Client: The target is cystatin F, a natural inhibitor of cysteine proteases, with this sequence: MRAATLLTLCCLAAGSCRAPPDFCSQDLNLGIQPGSPKPINTNDPRVLKAARYSVEQFNNYTNDIFLYKEAHISKALVQVVKGLKYMIEVQISRTTCRKTSHPTLDHCDFQTNPALQQTLWCYSVVWVIPWLQWVQVPVLRCH
The binder is a nanobody, and this is the parent sequence to begin with: EVQLVESGGGVVQPGGSLRLSCVASRITYPIYLMAWYRQTPGNQRDWLATIFIGGSTEYADSVKGRFTVSRDNAKNTVYLQMNSLRPEDTALYYCRDDDGEYWGQGTLVTVSS

Backbone model:
């Protein structure tokens, strides 16, 4: 894990911590120069896909009985690298689907029982190379 | 959803050149990259080249040095300049953006003597 560590090093290398995730990129593209992060509409289908990748990675990391699903995307940036990097702030919430059932998240409803409800705020970075059909989530921090 | 239409295919002799076009319309969200692919019968589509919104490019090793991708933002068009064509370049050529899920008809390139 060291998405937080990576962001911290990137911020120190850039010499500014006022807006570290937006200005700190340590991706080295052999032959490709990274662009600046730019705002992207949170309703953009690519952002919706990035949020899904993020919550799927969260579900793979954690031992909760129930699966989580993306509930609300509050902010998104996109950066041209070798591929596209999405930096998103997304709330994820516990669903009624159990991990052992291996369901499709699209068919999972959010918990309505207050004793089982849980929502986490997450920051994630999703790196996509569409022409290689390749995705990674190098940063995922939820609290 | 964005619509991408390929054109410019045809029949050329080995060693010849051809320029393909990919015109984008119905643009709802920004297009951050466009990529070219080709397909021969019975095979999966092979990636050839990508051009990003800022103008940077990537090429597959098989076409590097012979093919050049470029764009005209005013016309929402991406081009593939193909030089030193070989018979093995015969294929159906496609373009796609970073979010397309469906393939169009493509444009056919035939390289034969």
């Amino acid at each position: 894990m060291r998405a937080a560590t990576l962001l911290t090093l990137c911020c120190l290398a850039a010499g500014s911590c006022r807006a570290p995730p937006d200005f700190c990129s340590q991706d080295l593209n052999l032959g490709i120069q990274p662009g600046s992060p730019k705002p992207i509409n949170t309703n953009d289908p690519r952002v919706l896909k990035a949020a899904r990748y993020s919550v799927e990675q969260f579900n793979n990391y954690t031992n909760d009985i129930f699966l989580y699903k993306e509930a609300h995307i509050s902010k998104a940036l996109v950066q041209v690298v070798k591929g596209l990097k999405y930096m998103i702030e997304v709330q994820i919430s516990r669903t009624t689907c159990r991990k052992t059932s291996h369901p499709t998240l699209d068919h999972c409803d959010f918990q309505t029982n207050p004793a089982l409800q849980q929502t986490l705020w997450c920051y994630s970075v999703v790196w996509v190379i569409p022409w290689l059909q390749w995705v990674q989530v190098p940063v995922l921090r939820c609290h | 959803e964005v619509q991408l239409v390929e054109s410019g295919g045809g029949v050329v002799q080995p060693g010849g050149s051809l320029r393909l076009s990919c015109v984008a319309s119905r643009i709802t969200y920004p297009i951050y990259l466009m990529a070219w692919y080709r397909q021969t019968p019975g095979n999966q589509r092979d990636w050839l080249a990508t051009i990003f919104i800022g103008g940077s490019t990537e090429y597959a090793d098989s076409v590097k040095g012979r093919f050049t991708v470029s764009r005209d933002n005013a016309k929402n068009t991406v081009y593939l300049q193909m030089n030193s064509l070989r018979p093995e370049d015969t294929a159906l050529y496609y373009c796609r953006d970073d979010d397309g899920e469906y393939w169009g008809q493509g444009t056919l390139v035939t390289v034969s003597s």
How does it sit on the target?

Consultant: Counting straight along each chain, all three of the binder's loops take part. In CDR1, Y29 lies against the target's N41, D44 and P45, P30 gives a backbone hydrogen bond to R46, and Y32 covers I40, R46, V78 and L84. L33 reaches the target's L84, P130 and W131. That tryptophan also meets the binder's Y37, W47, T50 and F52, and F52 touches V80 and G83 too. In CDR3, D98 pairs with the target's R46, while D99 and E101 pair with K49. None of this is measured: the binding calls, like the structures, are computed from predicted complexes.

Client: Take a candidate with two changes, L33I and D98E. L33 touches L84, P130 and W131; D98 touches L84 and forms a salt bridge with R46. How would you characterise the impact on the bound state?

Consultant: The bound state is predicted to be strongly destabilised, so the parent sequence stands. The model finds no trustworthy placement for I33 or E98. Both changes keep the chemical character and alter the shape, which may be what this spot tolerates poorly, but the pair cannot be separated.

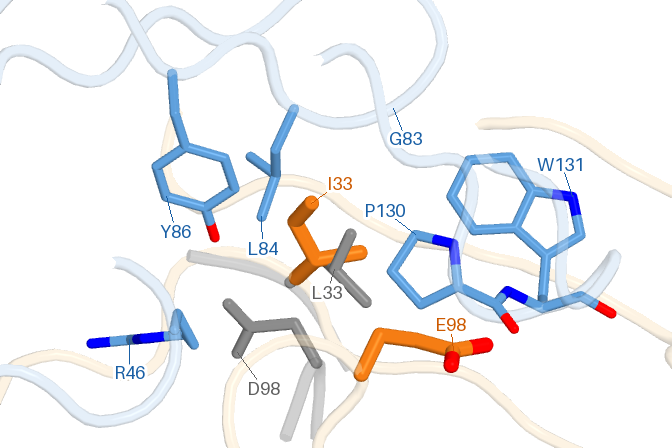
L33I and D98E laid onto the earlier design's pose, with old side chains gray, new ones orange and the target's R46, G83, L84, Y86, P130 and W131 blue. Here and below, any dashes link polar atoms that lie close in one sampled model; only those that persist from model to model count as bonds in the text.

Client: Next, T50L alone. T50 sits in CDR2 against the target's W131. How should it rank against the parent sequence?

Consultant: Far below it, by prediction, and T50 stays. L50 has no reliable position against the target. Leucine is bulkier than threonine, so crowding near W131 is a plausible reason.

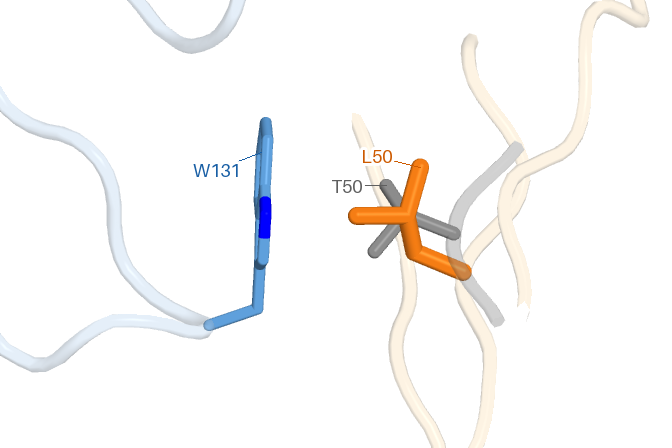
T50L beside the target's W131.

Client: Now Y29N with L33I. Y29 rests on the target's N41, D44 and P45, and L33 on L84, P130 and W131. Is this candidate worth synthesizing if the goal is tighter predicted binding?

Consultant: No, it probably binds much worse, and the parent sequence is unchanged. Neither N29 nor I33 is placed with any certainty. Asparagine gives up an aromatic ring and isoleucine changes a side chain's shape; this result alone cannot say which matters.

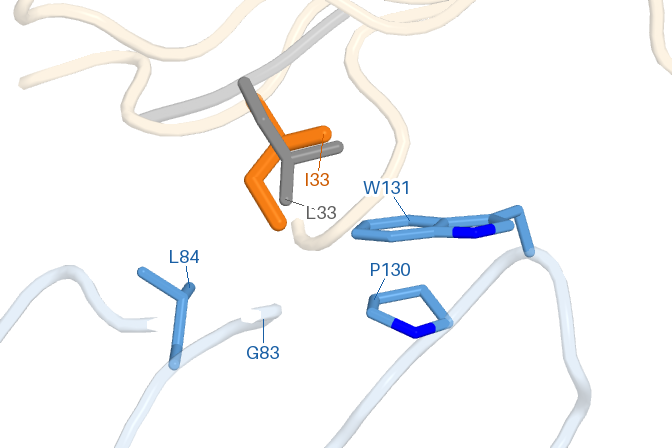
L33I near the target's G83, L84, P130 and W131.

Client: And L33I with T50S? Here L33 has the same three partners, and T50 has W131. Does predicted binding get worse or better?

Consultant: Much worse, most likely, so neither change is kept. The predicted complex is again too uncertain to read contacts for I33 or S50. Serine is smaller than threonine and may fill less space by W131, though L33I could equally be responsible.

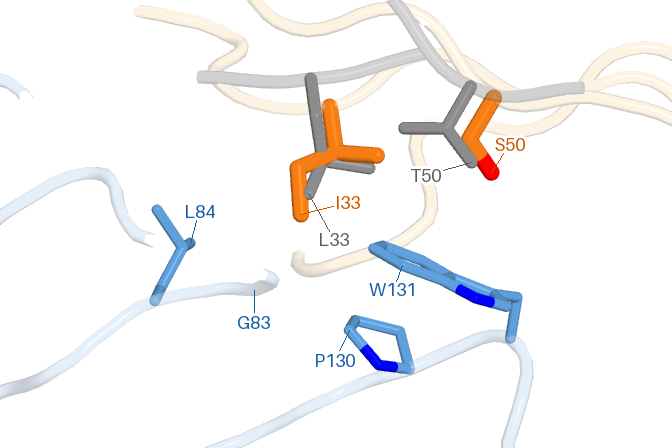
L33I and T50S near the target's G83, L84, P130 and W131.

Client: What about Y29N by itself, with Y29 starting from N41, D44 and P45? Does it favour or disfavour binding?

Consultant: It is predicted to do neither, and the parent sequence keeps Y29. N29 only grazes the target's D44, P45 and R46, and the binder's D98 no longer lies against R46. The lost aromatic surface seems affordable here. That also casts suspicion on L33I in the earlier pairing of these two changes.

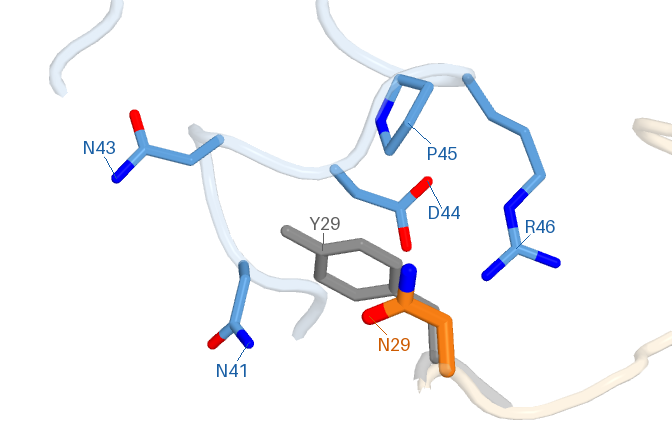
Y29N near the target's N41, N43, D44, P45 and R46.

Client: Then P30M with Y32L. P30 offers its backbone hydrogen bond to R46, and Y32 covers I40, R46, V78 and L84. Is this predicted to be a stronger binder than the parent sequence, or a weaker one?

Consultant: A weaker one, by prediction, so P30 and Y32 stay. M30 keeps the backbone bond. L32 still meets the target's R46, V78 and L84 but loses I40. Elsewhere Y29 trades D44 for R46, and E58 gains W131. Leucine is smaller than tyrosine and lacks its ring, a likely cost, though P30M is not cleared.

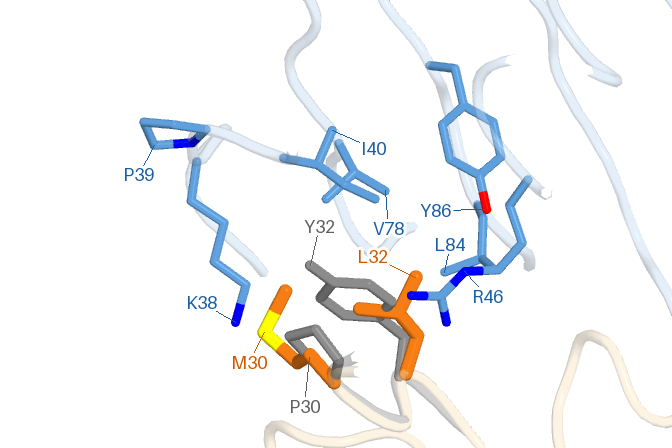
P30M and Y32L near the target's K38, P39, I40, R46, V78, L84 and Y86.

Client: Consider E58D with E101D. E58 only brushes the target's K82 and W131, while E101 holds a salt bridge with K49. What is the impact on the bound state?

Consultant: The bound state is predicted to be strongly destabilised, and both glutamates remain. The model gives no dependable position for either aspartate. Aspartate carries the same charge on a shorter side chain, so D101 may not reach K49 as well, but the two changes are not told apart.

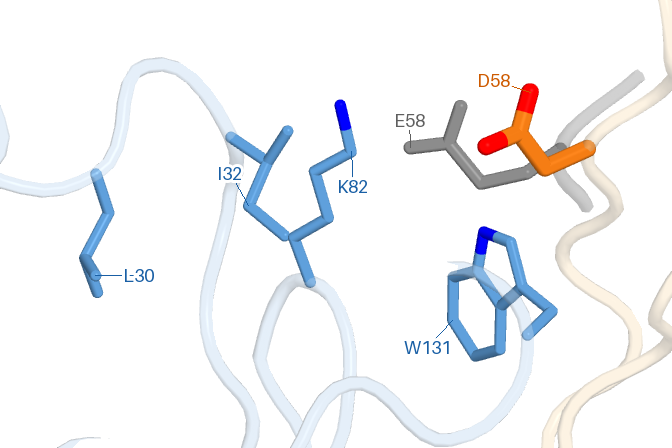
E58D near the target's L30, I32, K82 and W131.

Client: Next, T50V with G54N. T50 touches W131, and G54 has no steady contact. Where does this candidate rank?

Consultant: Above the parent sequence, by prediction, so V50 and N54 are carried forward. V50 keeps W131, and N54's side chain hydrogen-bonds to the backbone of the target's Q33. The binder's F52 and S56 also gain I32. A greasier residue by the tryptophan and a new polar contact both fit the gain, but the credit is shared.

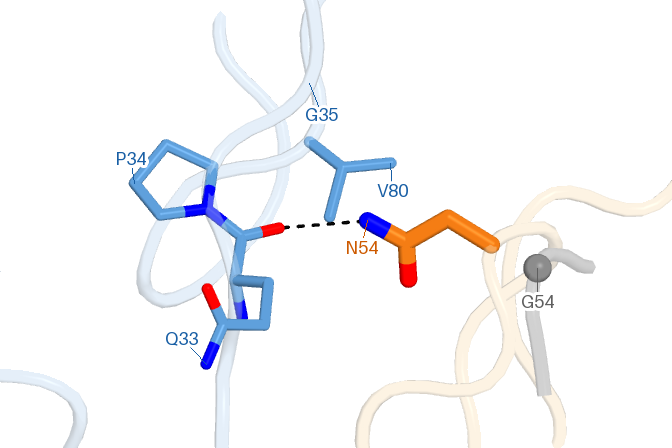
G54N near the target's Q33, P34, G35 and V80.

Client: On that new parent sequence, try L33F with E58D. L33 still meets L84, P130 and W131, and E58 now lies against the target's I32. Is it worth synthesizing?

Consultant: Probably not; predicted binding looks unchanged, and neither change is adopted. F33 keeps all three of L33's partners, while D58 only skims K82. N54 gains V80 and D99 gains P130, but S56 loses I32, and D98 loses L84 and its salt bridge with R46. These gains and losses may roughly cancel.

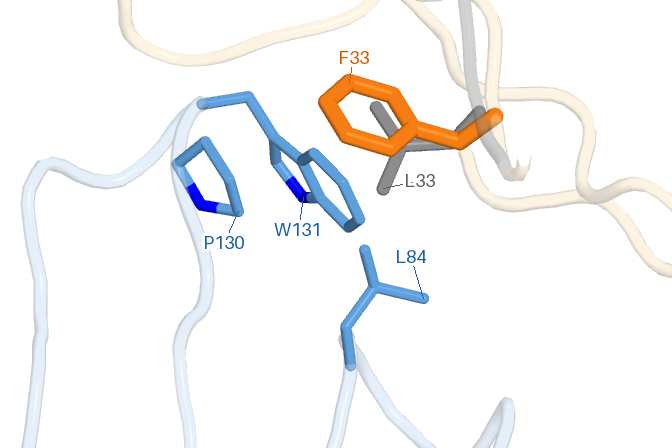
L33F near the target's L84, P130 and W131.

Client: Now I31F with E101R. I31 hardly meets R46, and E101 pairs with K49. Is predicted binding worse or better?

Consultant: Worse, most likely, so I31 and E101 stay. F31 has no more contact with R46 than I31 had, and R101 merely brushes P45. The likelier reason is charge: arginine cannot form a salt bridge with a lysine, and would tend to repel it. I31F was not tested alone, however.

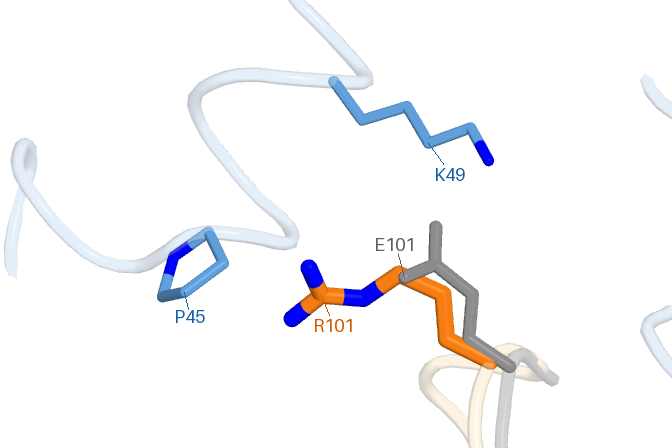
E101R near the target's P45 and K49.

Client: What of F52M with G100L? F52 touches I32, V80, G83 and W131; G100 has no steady partner. Does the pair favour binding?

Consultant: It is predicted to favour binding, and M52 and L100 join the parent sequence. M52 keeps only V80 and W131, while L100 newly covers the target's P45 and R46. D97 gains a salt bridge with R46, N54 gains V80, and E58 swaps I32 for W131. Y37 loses W131 and S56 loses I32. L100's added greasy surface is a reasonable explanation, but the changes came together.

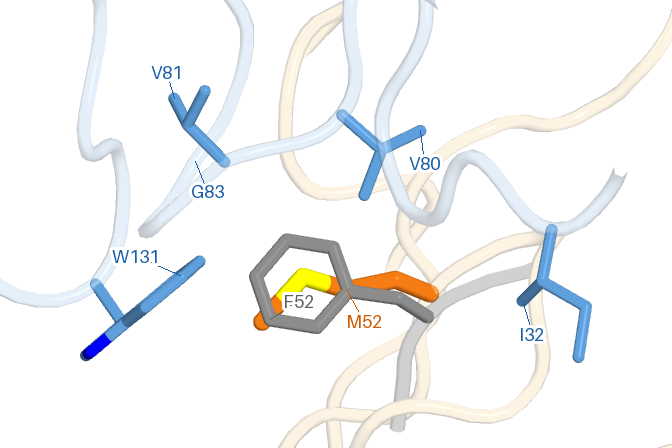
F52M near the target's I32, V80, V81, G83 and W131.

Client: Then D99S alone. In this parent sequence, D99 gives a backbone hydrogen bond to K49, touches L84 and hydrogen-bonds to Y86. Is it predicted to be a stronger binder or a weaker one?

Consultant: A stronger one, by prediction, so S99 is carried forward. S99 hydrogen-bonds to the target's R46 and lies against it. Yet Y29 loses N41, Y32 loses I40, and D97 loses its salt bridge with R46. The contacts don't explain the gain; more seem to go than arrive.

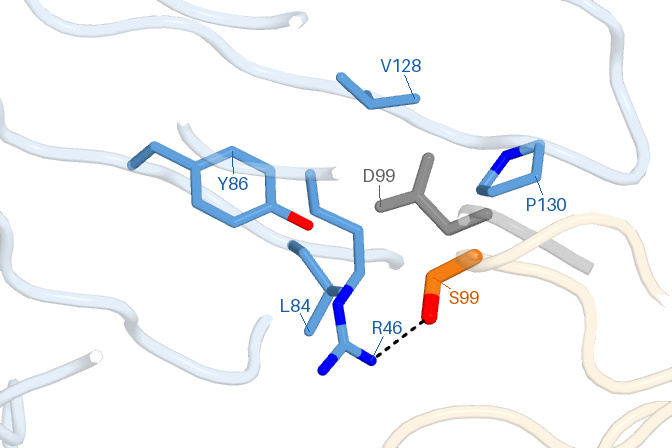
D99S near the target's R46, L84, Y86, V128 and P130.

Client: Next, L33N with V50Y. L33 meets L84, P130 and W131, and V50 meets W131. How does the bound state respond?

Consultant: It is predicted to be strongly destabilised, and L33 and V50 stay. Neither N33 nor Y50 settles anywhere the model trusts. Asparagine puts a polar group among greasy neighbours, and tyrosine is much larger than valine; either could be the cause.

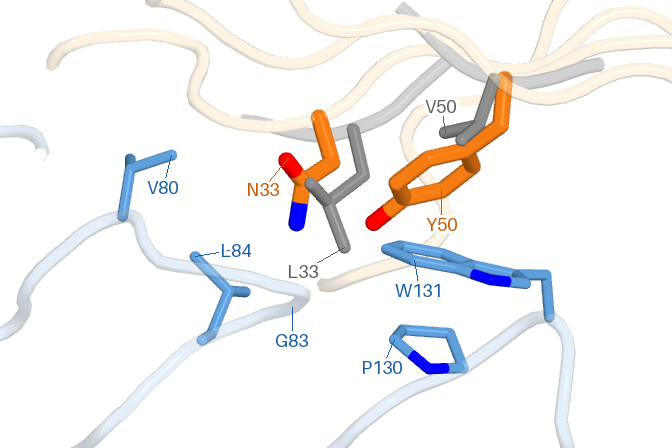
L33N and V50Y near the target's V80, G83, L84, P130 and W131.

Client: And Y32A with L100M? Y32 covers R46, V78 and L84; L100 covers P45 and R46. How does it rank?

Consultant: Far below the parent sequence, by prediction, so both residues stay. M100 keeps both of L100's partners, but A32 scarcely reaches L84, and Y29 loses D44 and P45. Losing tyrosine's bulk is the likelier reason, though L100M was not tried alone.

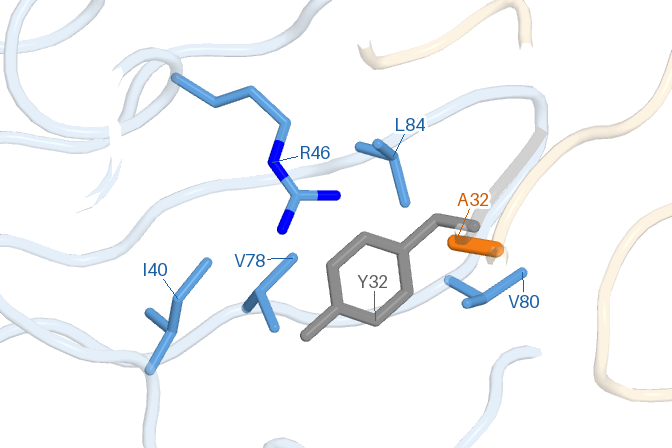
Y32A near the target's I40, R46, V78, V80 and L84.

Client: Now L33F with S99D. L33 has its usual L84, P130 and W131, and S99 has R46. Is it worth synthesizing?

Consultant: No, it probably binds much worse, and the parent sequence holds. The model commits to no pose for F33 or D99. S99D undoes a change predicted to help, so some loss is expected; the contacts don't show why it is so large.

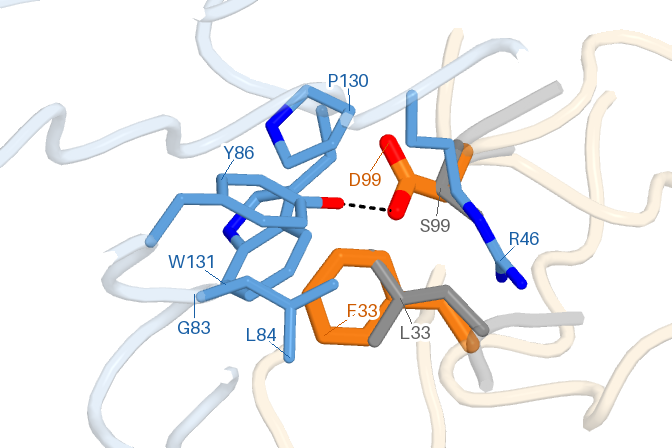
L33F and S99D near the target's R46, G83, L84, Y86, P130 and W131.

Client: What about D98Q with L100F? D98 now touches P130 and its side chain hydrogen-bonds to the backbone of W131; L100 covers P45 and R46. Is predicted binding worse or better?

Consultant: Worse, most likely, so D98 and L100 stay. F100 keeps L100's partners. Q98 touches P130 and W131 but loses the hydrogen bond, S99 loses its bond to R46, and E101 its salt bridge with K49. Fewer polar and charged contacts could explain the drop, without settling which change is to blame.

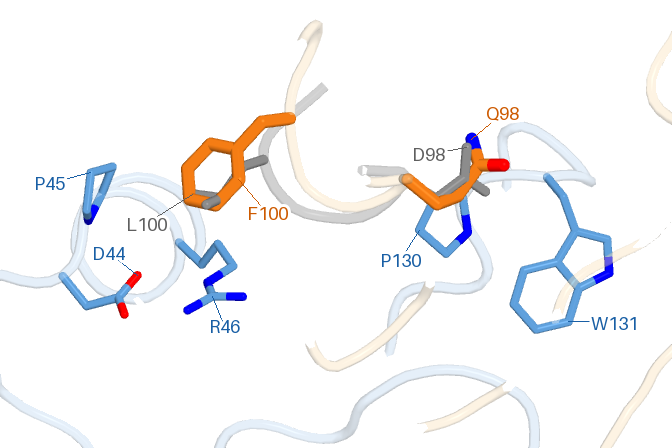
D98Q and L100F near the target's D44, P45, R46, P130 and W131.

Client: Which candidate ends up best overall?

Consultant: The one completed by D99S. It carries T50V, G54N, F52M, G100L and D99S, and is predicted to bind far better than the starting design. Its sequence: EVQLVESGGGVVQPGGSLRLSCVASRITYPIYLMAWYRQTPGNQRDWLAVIMINGSTEYADSVKGRFTVSRDNAKNTVYLQMNSLRPEDTALYYCRDDSLEYWGQGTLVTVSS

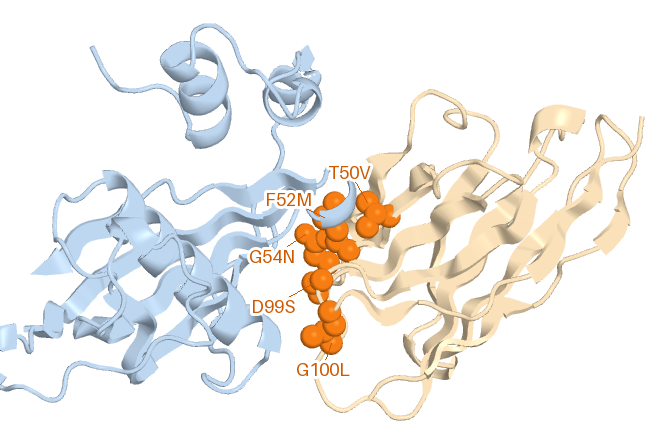
The whole final complex, with the target pale blue, the binder pale orange and the side chains that differ from the start as orange spheres.

Client: So what does this target want from a binder?

Consultant: The predictions favor a greasy patch around the target's W131, flanked by polar and charged contacts at R46 and K49. At 33, leucine is the safe choice: every candidate with isoleucine or asparagine there is predicted to fare far worse, always alongside another change, and phenylalanine is level once and far worse once. At 50, a compact valine does well, while leucine fails alone and tyrosine fails in company. Methionine at 52 is compatible with the best design, but its own share is unknown.

At 32, keep tyrosine; both smaller replacements lose, though each came with a partner. Position 29 is more forgiving, since asparagine alone changes little. In CDR3, the predictions favor serine over aspartate at 99, the clearest single gain, and a greasy residue at 100, where leucine arrived with F52M. Keep D98, and keep E101 facing K49: its replacements all sit in losing pairs. Above all, avoid bulk at 50, polarity at 33 and a positive charge at 101, remembering that of these three warnings only the leucine result at 50 comes from a change made alone.